Designing a nanobody against Ruminiclostridium sufflavum thioredoxin

Target, thioredoxin: MPVRITENNFKQEILQSRIPVLVEFFTDGCVTCKKFSPLLAEIEEEFKGRVRVYKINANINEKLVAEYTILSAPSLLFFSSGKEIERKTGIYAKEQIAETLNKILEESK

Starting nanobody, numbered sequentially along the chain: QVQLVESGGGLVQPGRSLRLSCAASGYTLTIIYMAWYRQAPGKQRELVASIFVSGRTYYADSVKGRFTISRDNGKNTVYLQMNSLKPEDTAVYYCNVLLGQYWGQGTQVTVSS

In silico complex, binder last:
């Protein structure tokens, strides 16, 4: 299960990561986020050691929500070398997310 | 596509109240920011109030203490309770979500003797 992070460790865990990072912004009581959660856990296991996977609760991280212009939940942000390089809003199939991660891994070599 | 439906506008006397509502129909994701704007004839559209998904609110100085914004996250619906209405509150009120990507058609509020 992906670890929750906050404004306090965002820079260290995401911007300073040496490997790509996948981040889900979610909200409290979000039904679609809850349905998505098992898929995100499978992605984390599949990419263990090659991609870091985190979750951010939008309800309590308003500065990050504003900085990254998070408009709805769930939202998936893909980081490489300290920069957001792609974003997916809503729910995607595991295969679509994995394809994006594999492309990012190839381009980060 | 998000469709916004405002309701609750009308003609009222000064000092009276109105309650506006706006629902984001057909949208299943949780909307992070919801807001009310207003535009009087010959003026620029201005932010009246906004509400964050946590319930934190912002109000324009001209409406503080008189207007209350609230939301129902499960229905993606935002409300504006407008008390102690003044003639200067006369405007078309617009619901806004996704930071300006979607606007309702607006609902007219007229405060007059």
């Amino acid at each position: 299960m992906p670890v929750r992070i906050t404004e306090n460790n965002f820079k260290q865990e995401i911007l300073q990561s040496r490997i790509p990072v996948l981040v889900e912004f979610f909200t409290d009581g979000c039904v679609t986020c809850k349905k998505f959660s098992p898929l995100l856990a499978e992605i984390e296991e599949e990419f263990k050691g090659r991609v870091r996977v985190y979750k951010i609760n939008a309800n309590i991280n308003e500065k990050l929500v504003a900085e990254y212009t998070i408009l709805s939940a769930p939202s998936l942000l893909f980081f490489s070398s300290g920069k957001e390089i792609e974003r997916k809003t809503g729910i995607y199939a595991k295969e679509q997310i994995a394809e994006t991660l594999n492309k990012i891994l190839e381009e980060s070599k | 596509q998000v469709q916004l439906v405002e309701s609750g506008g009308g003609l009222v006397q000064p000092g009276r109240s109105l309650r506006l509502s706006c629902a984001a129909s057909g949208y299943t994701l949780t909307i992070i920011y919801m807001a009310w704007y207003r535009q009087a004839p010959g003026k620029q559209r201005e932010l009246v109030a906004s509400i964050f998904v946590s319930g934190r609110t912002y109000y324009a100085d001209s409406v503080k203490g008189r207007f209350t914004i609230s939301r129902d996250n499960g229905k993606n619906t935002v409300y504006l309770q407008m008390n102690s209405l003044k003639p200067e509150d006369t405007a078309v009120y617009y619901c806004n979500v996704l930071l300006g990507q979607y606007w309702g058609q607006g609902t007219q509020v007229t405060v007059s003797s």

All structures and binding outcomes here are computed predictions, and none has been measured.

1. What does V53S, in the binder's CDR2, do to the starting design? Prediction: Affinity is far lower, and the mutant has no reliable docked structure. V53 rests against the target's T27 and N59. Serine is smaller and polar, so the likely cost is the nonpolar surface that valine lays against them.

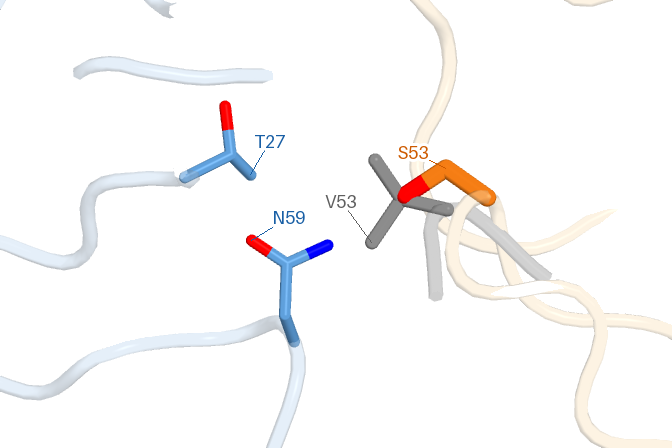
V53S near the target's T27 and N59, with the old side chain in gray, the new one in orange and target residues in blue. In every panel, a dashed line is a polar contact in that particular model; some don't hold up in repeat predictions, and the text doesn't count them.

2. How does the binder respond to L29D in CDR1? Prediction: Affinity is about the same, and the starting design is kept. L29 lies against the target's S72, T89 and G90, whereas aspartate touches A73 instead. Binder R56 also gains contact with target E62. Either these changes offset the loss, or leucine's nonpolar contacts contribute little.

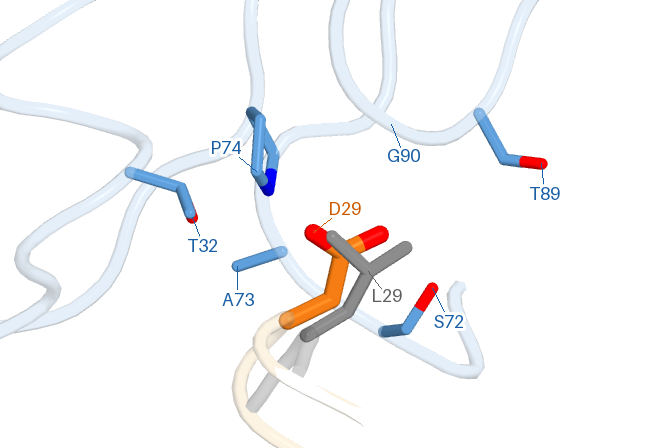
L29D with the target's S72, A73, T89 and G90.

3. What happens with S54Q in CDR2? Prediction: Affinity falls far below that of the starting design. S54 sits against the target's N59, and with glutamine the complex cannot be modelled with confidence. Both side chains are polar, which suggests that the extra length is the difficulty.

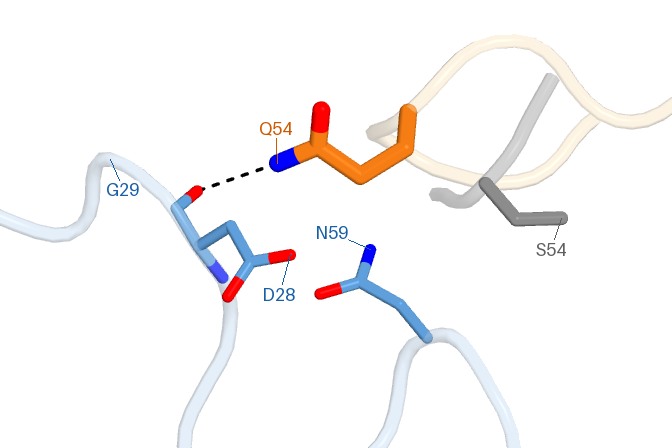
S54Q beside the target's D28, G29 and N59.

4. What is the effect of I32Y in CDR1? Prediction: The mutant has much lower affinity, with no dependable binding pose. Binder I32 nestles among the target's I70, L71 and S72, and its backbone hydrogen bonds to that of L71. A rigid ring with a hydroxyl is probably too bulky for this spot and may disturb the backbone pairing.

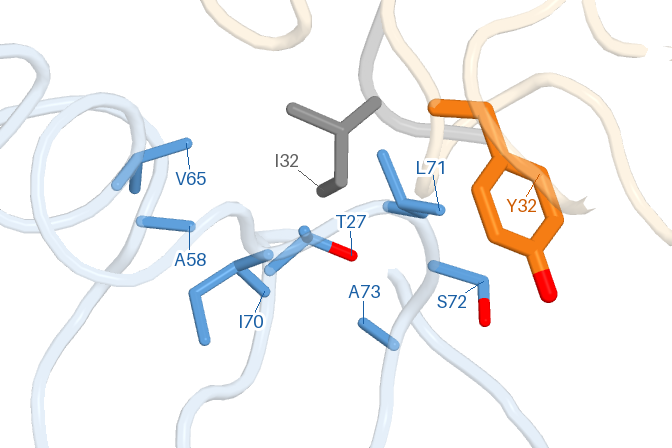
I32Y laid onto the earlier design's pose, with the target's V65, I70, L71 and S72.

5. How does L29I, an exchange of isomers in CDR1, compare with the starting design? Prediction: Affinity is lower. Isoleucine keeps the target's S72 and adds A73, but gives up T89 and G90. Binder Y27 loses its hydrogen bond and other contact with S72, while binder T28 gains a backbone hydrogen bond to target T32. Since aspartate also leaves T89 and G90 without a clear penalty, the displacement of Y27 is the likelier cause.

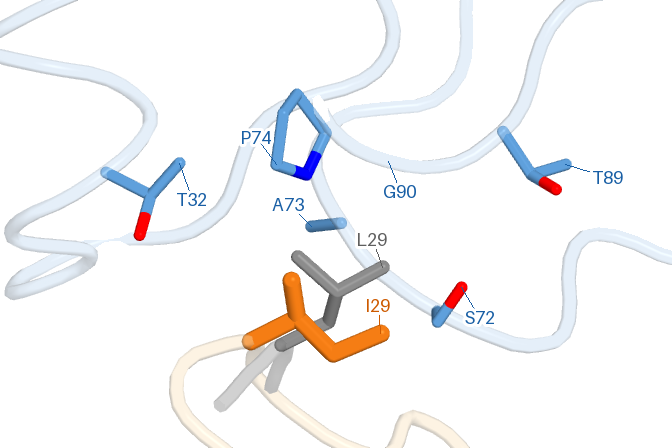
L29I with the target's T32, S72, A73, T89 and G90.

6. What follows from L99V in CDR3? Prediction: The mutation lowers affinity. Both leucine and valine touch the target's L71, so the contacts alone do not explain the difference. The shorter side chain may simply cover less of the target's surface.

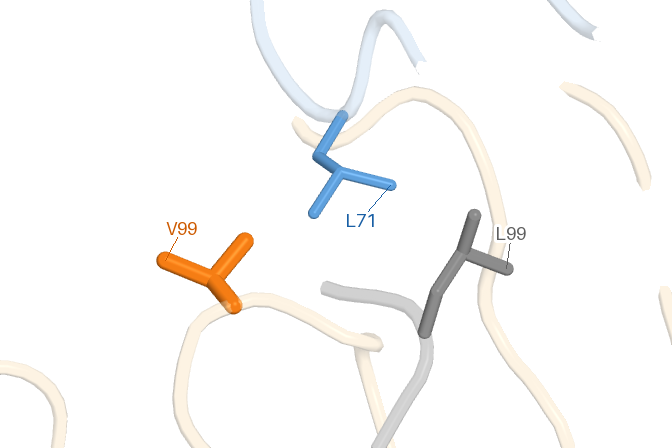
L99V near the target's L71, with the old binder laid onto the new pose.

7. What does R56I do in CDR2? Prediction: Affinity is far lower than in the starting design, and the mutant's placement on the target is uncertain. R56 forms a salt bridge with the target's E62. Isoleucine has neither the charge nor the reach to replace it, which probably accounts for the drop.

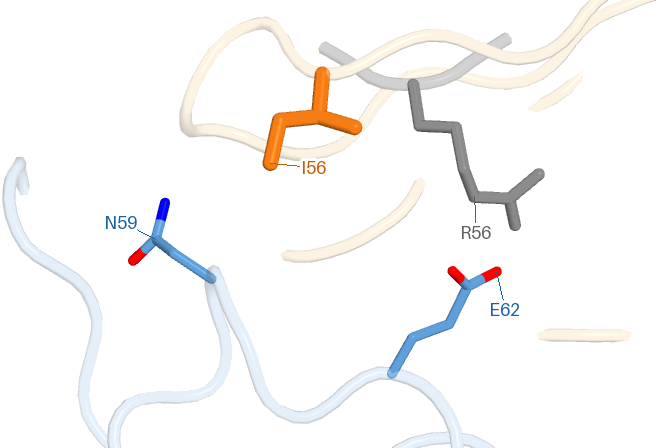
R56I with the target's N59 and E62.

8. How does S54Y in CDR2 fare? Prediction: It gives much lower affinity. Serine touches only the target's N59, while tyrosine spreads onto E62 and V65, and binder F52 loses both of these partners. Binder V53 trades its close fit against N59 for a backbone hydrogen bond. In CDR1, T28 gains a backbone hydrogen bond to target T32, and L29 reaches target A73. The new ring appears to displace F52, at a cost these gains do not repay.

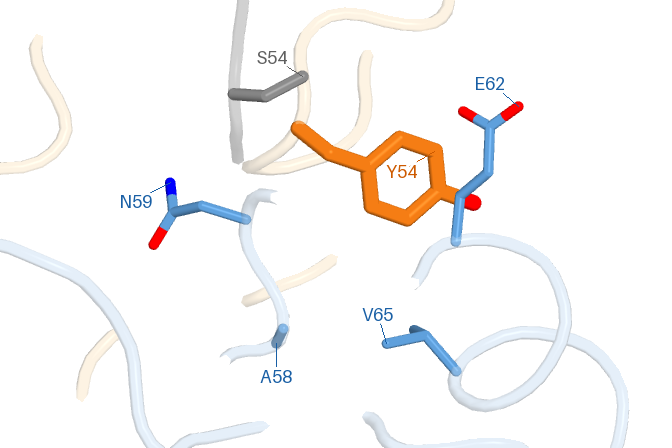
S54Y with the target's A58, N59, E62 and V65.

9. And S54L, at the same position? Prediction: Affinity is far lower than with serine. No trustworthy pose emerges to show what replaces the contact with the target's N59. Polar, aromatic and aliphatic replacements all do poorly here, and all are larger than serine, so space seems to be the constraint.

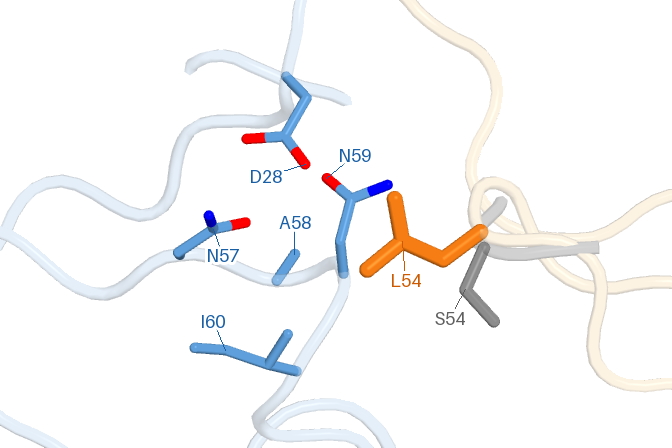
S54L laid onto the earlier design's pose, with the target's N57, A58, N59 and I60.

10. What comes of R56Y in CDR2? Prediction: This mutant has much lower affinity and no convincing docked arrangement. Tyrosine can donate a hydrogen bond, but it cannot reproduce arginine's salt bridge to the target's E62. Together with R56I, this points to a need for positive charge.

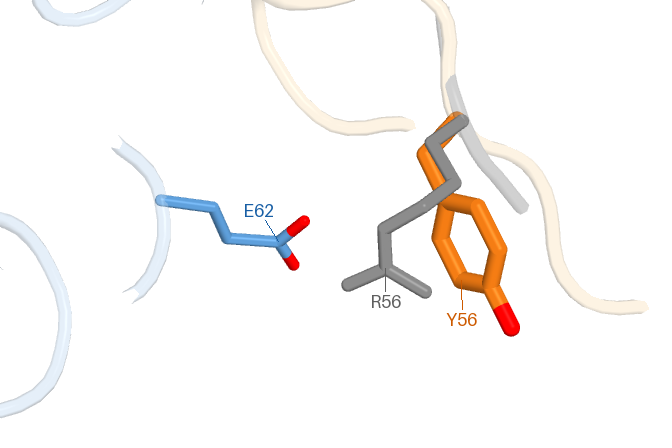
R56Y with the target's E62.

11. How does the binder respond to I32L in CDR1? Prediction: Affinity is higher, and this mutant becomes the best design so far. Leucine keeps isoleucine's contacts with the target's I70, L71 and S72, along with the backbone hydrogen bond to L71, and it also reaches V65. Binder R56 gains further contact with target E62. Branching farther from the backbone probably lets leucine fill this hydrophobic spot without the bulk of tyrosine.

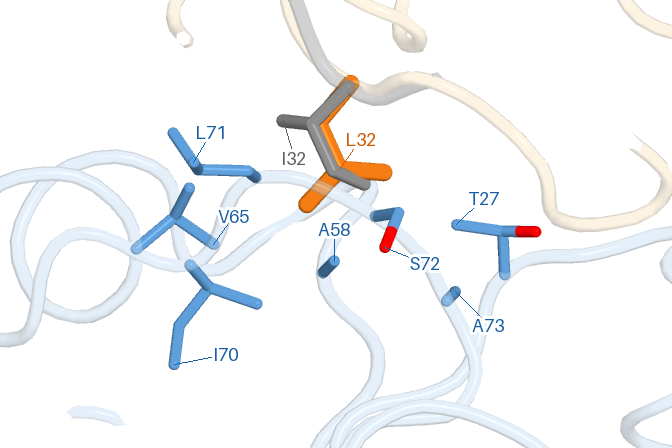
I32L among the target's V65, I70, L71 and S72.

12. What happens when Y27V, in CDR1, is added to the I32L design? Prediction: Affinity is lower, so tyrosine stays. Y27 leans on the target's S72 and hydrogen bonds to it, whereas valine makes no lasting contact with the target. Binder L29 also shifts from target T89 toward A73. As with L29I, lower predicted affinity accompanies the loss of the Y27 hydrogen bond, suggesting that this link matters.

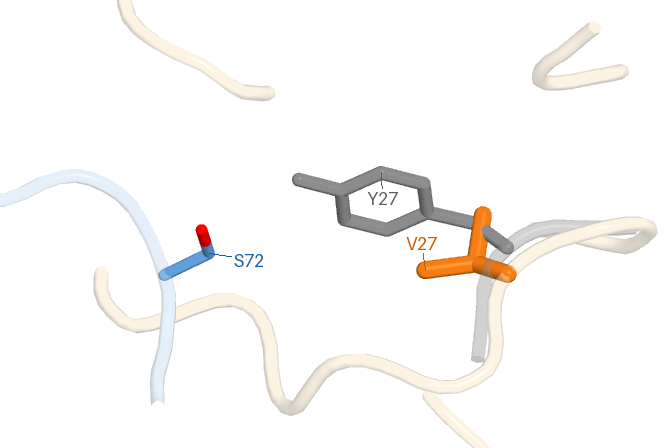
Y27V with the target's S72.

13. What is the effect of F52R in CDR2? Prediction: Affinity is lower than in the best design so far. F52 covers the target's E62 and V65, but arginine only grazes E62, despite their opposite charges. Binder S54 moves against E62 and hydrogen bonds to it, while binder L32 loses V65. The hydrophobic cover over V65 seems to be worth more than another positive charge near E62.

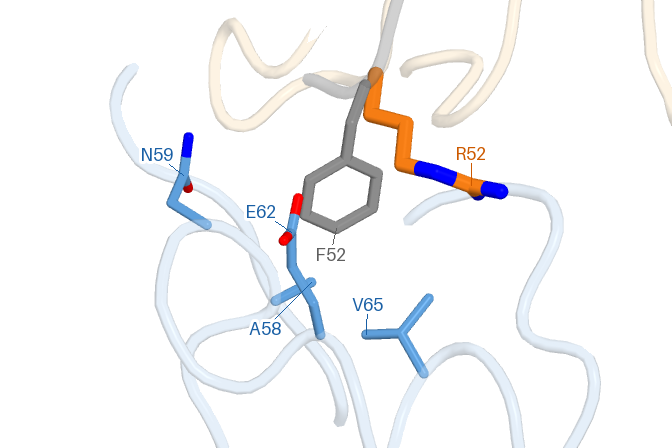
F52R with the target's A58, N59, E62 and V65.

14. What do T30I in CDR1 and L99Y in CDR3 do together? Prediction: The pair gives higher affinity, and both mutations join I32L in the best design so far. Binder I30 keeps threonine's backbone hydrogen bond with the target's A73 and adds a nonpolar contact with target C30. Position 99 leaves the target's L71, as tyrosine settles against A66, T69 and I70. Binder V97 takes over from L98 against L71, and binder L32 reaches target A58. Broader coverage may explain the gain, but neither mutation is tested alone, so the credit cannot be divided.

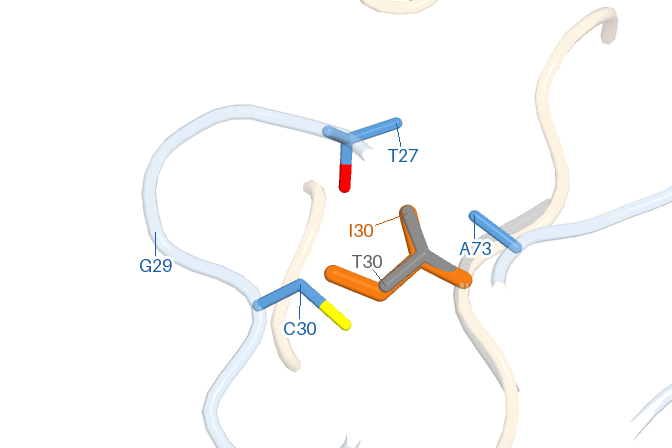
T30I with the target's T27, G29, C30 and A73.

15. What does L98G in CDR3 do to this triple mutant? Prediction: Affinity is higher, and the mutation is carried forward. L98 now only brushes the target's L71, and glycine's contacts with T69 and L71 are similarly faint. The main changes lie nearby: binder Y99 reaches target V65, Q101 hydrogen bonds to the backbone of target T69, and Y102 meets target L71. Meanwhile, binder L32 loses its side-chain contact with L71, and Y33 loses its hydrogen bond and other contact with target E62. Glycine's small size and flexibility probably let CDR3 settle into a better fit.

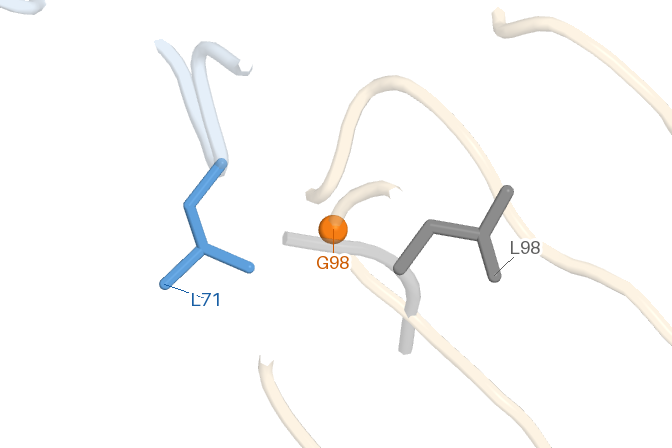
L98G near the target's L71.

16. How does Y102R in CDR3 compare with the best design so far? Prediction: Affinity is essentially unchanged, and the mutation is not adopted. Y102 lies against the target's L71, while arginine finds no steady partner on the target. That tyrosine contact therefore seems dispensable, and is unlikely to be the sole reason for the predicted gain from L98G.

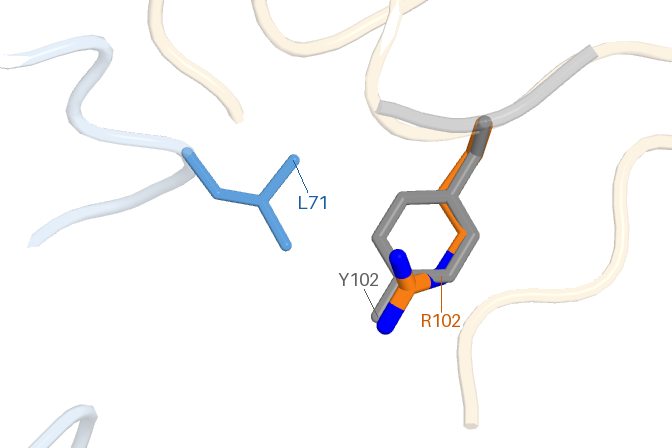
Y102R near the target's L71.

The best design overall carries T30I, I32L, L98G and L99Y. Its interface is modelled with confidence, and its predicted affinity is far higher than that of the starting design.

Final sequence: QVQLVESGGGLVQPGRSLRLSCAASGYTLIILYMAWYRQAPGKQRELVASIFVSGRTYYADSVKGRFTISRDNGKNTVYLQMNSLKPEDTAVYYCNVGYGQYWGQGTQVTVSS

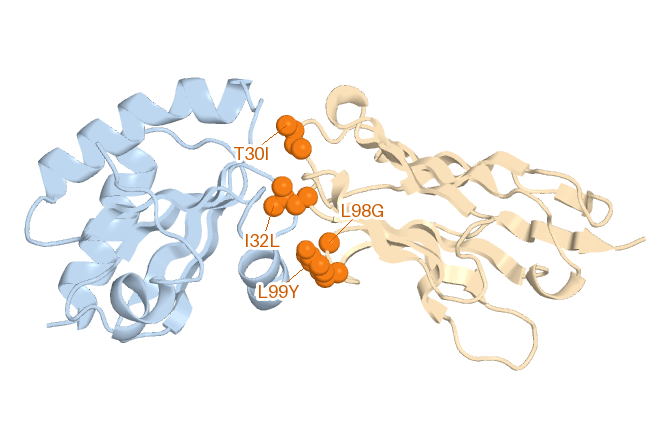
The whole final complex, with the target in pale blue, the binder in pale orange and the side chains that differ from the start as orange spheres.

What does this target want from a binder? The predictions favor a CDR1 that pairs backbone to backbone with the target's loop, joining binder position 30 to A73 and position 32 to L71. Leucine suits position 32, where it meets the target's A58, V65, I70 and S72. Position 27 favors tyrosine, which can reach and hydrogen bond to target S72. Position 29 tolerates aspartate as well as leucine.

In CDR2, the predictions favor the original residues: aromatic F52 over the target's V65 and E62, nonpolar V53 and small S54 against its N59, and positively charged R56 paired with its E62. In CDR3, they favor glycine at 98, with Y99 against the target's V65, A66 and T69. Y99 is supported only in combination with binder I30, which touches the target's T27 and C30. Position 102 accepts tyrosine or arginine.

The changes to avoid, on these predictions, are enlarging binder position 54, removing the charge at 56, and putting serine at 53 or tyrosine at 32. Valine at 27 or 99, isoleucine at 29 and arginine at 52 carry smaller but clear predicted costs.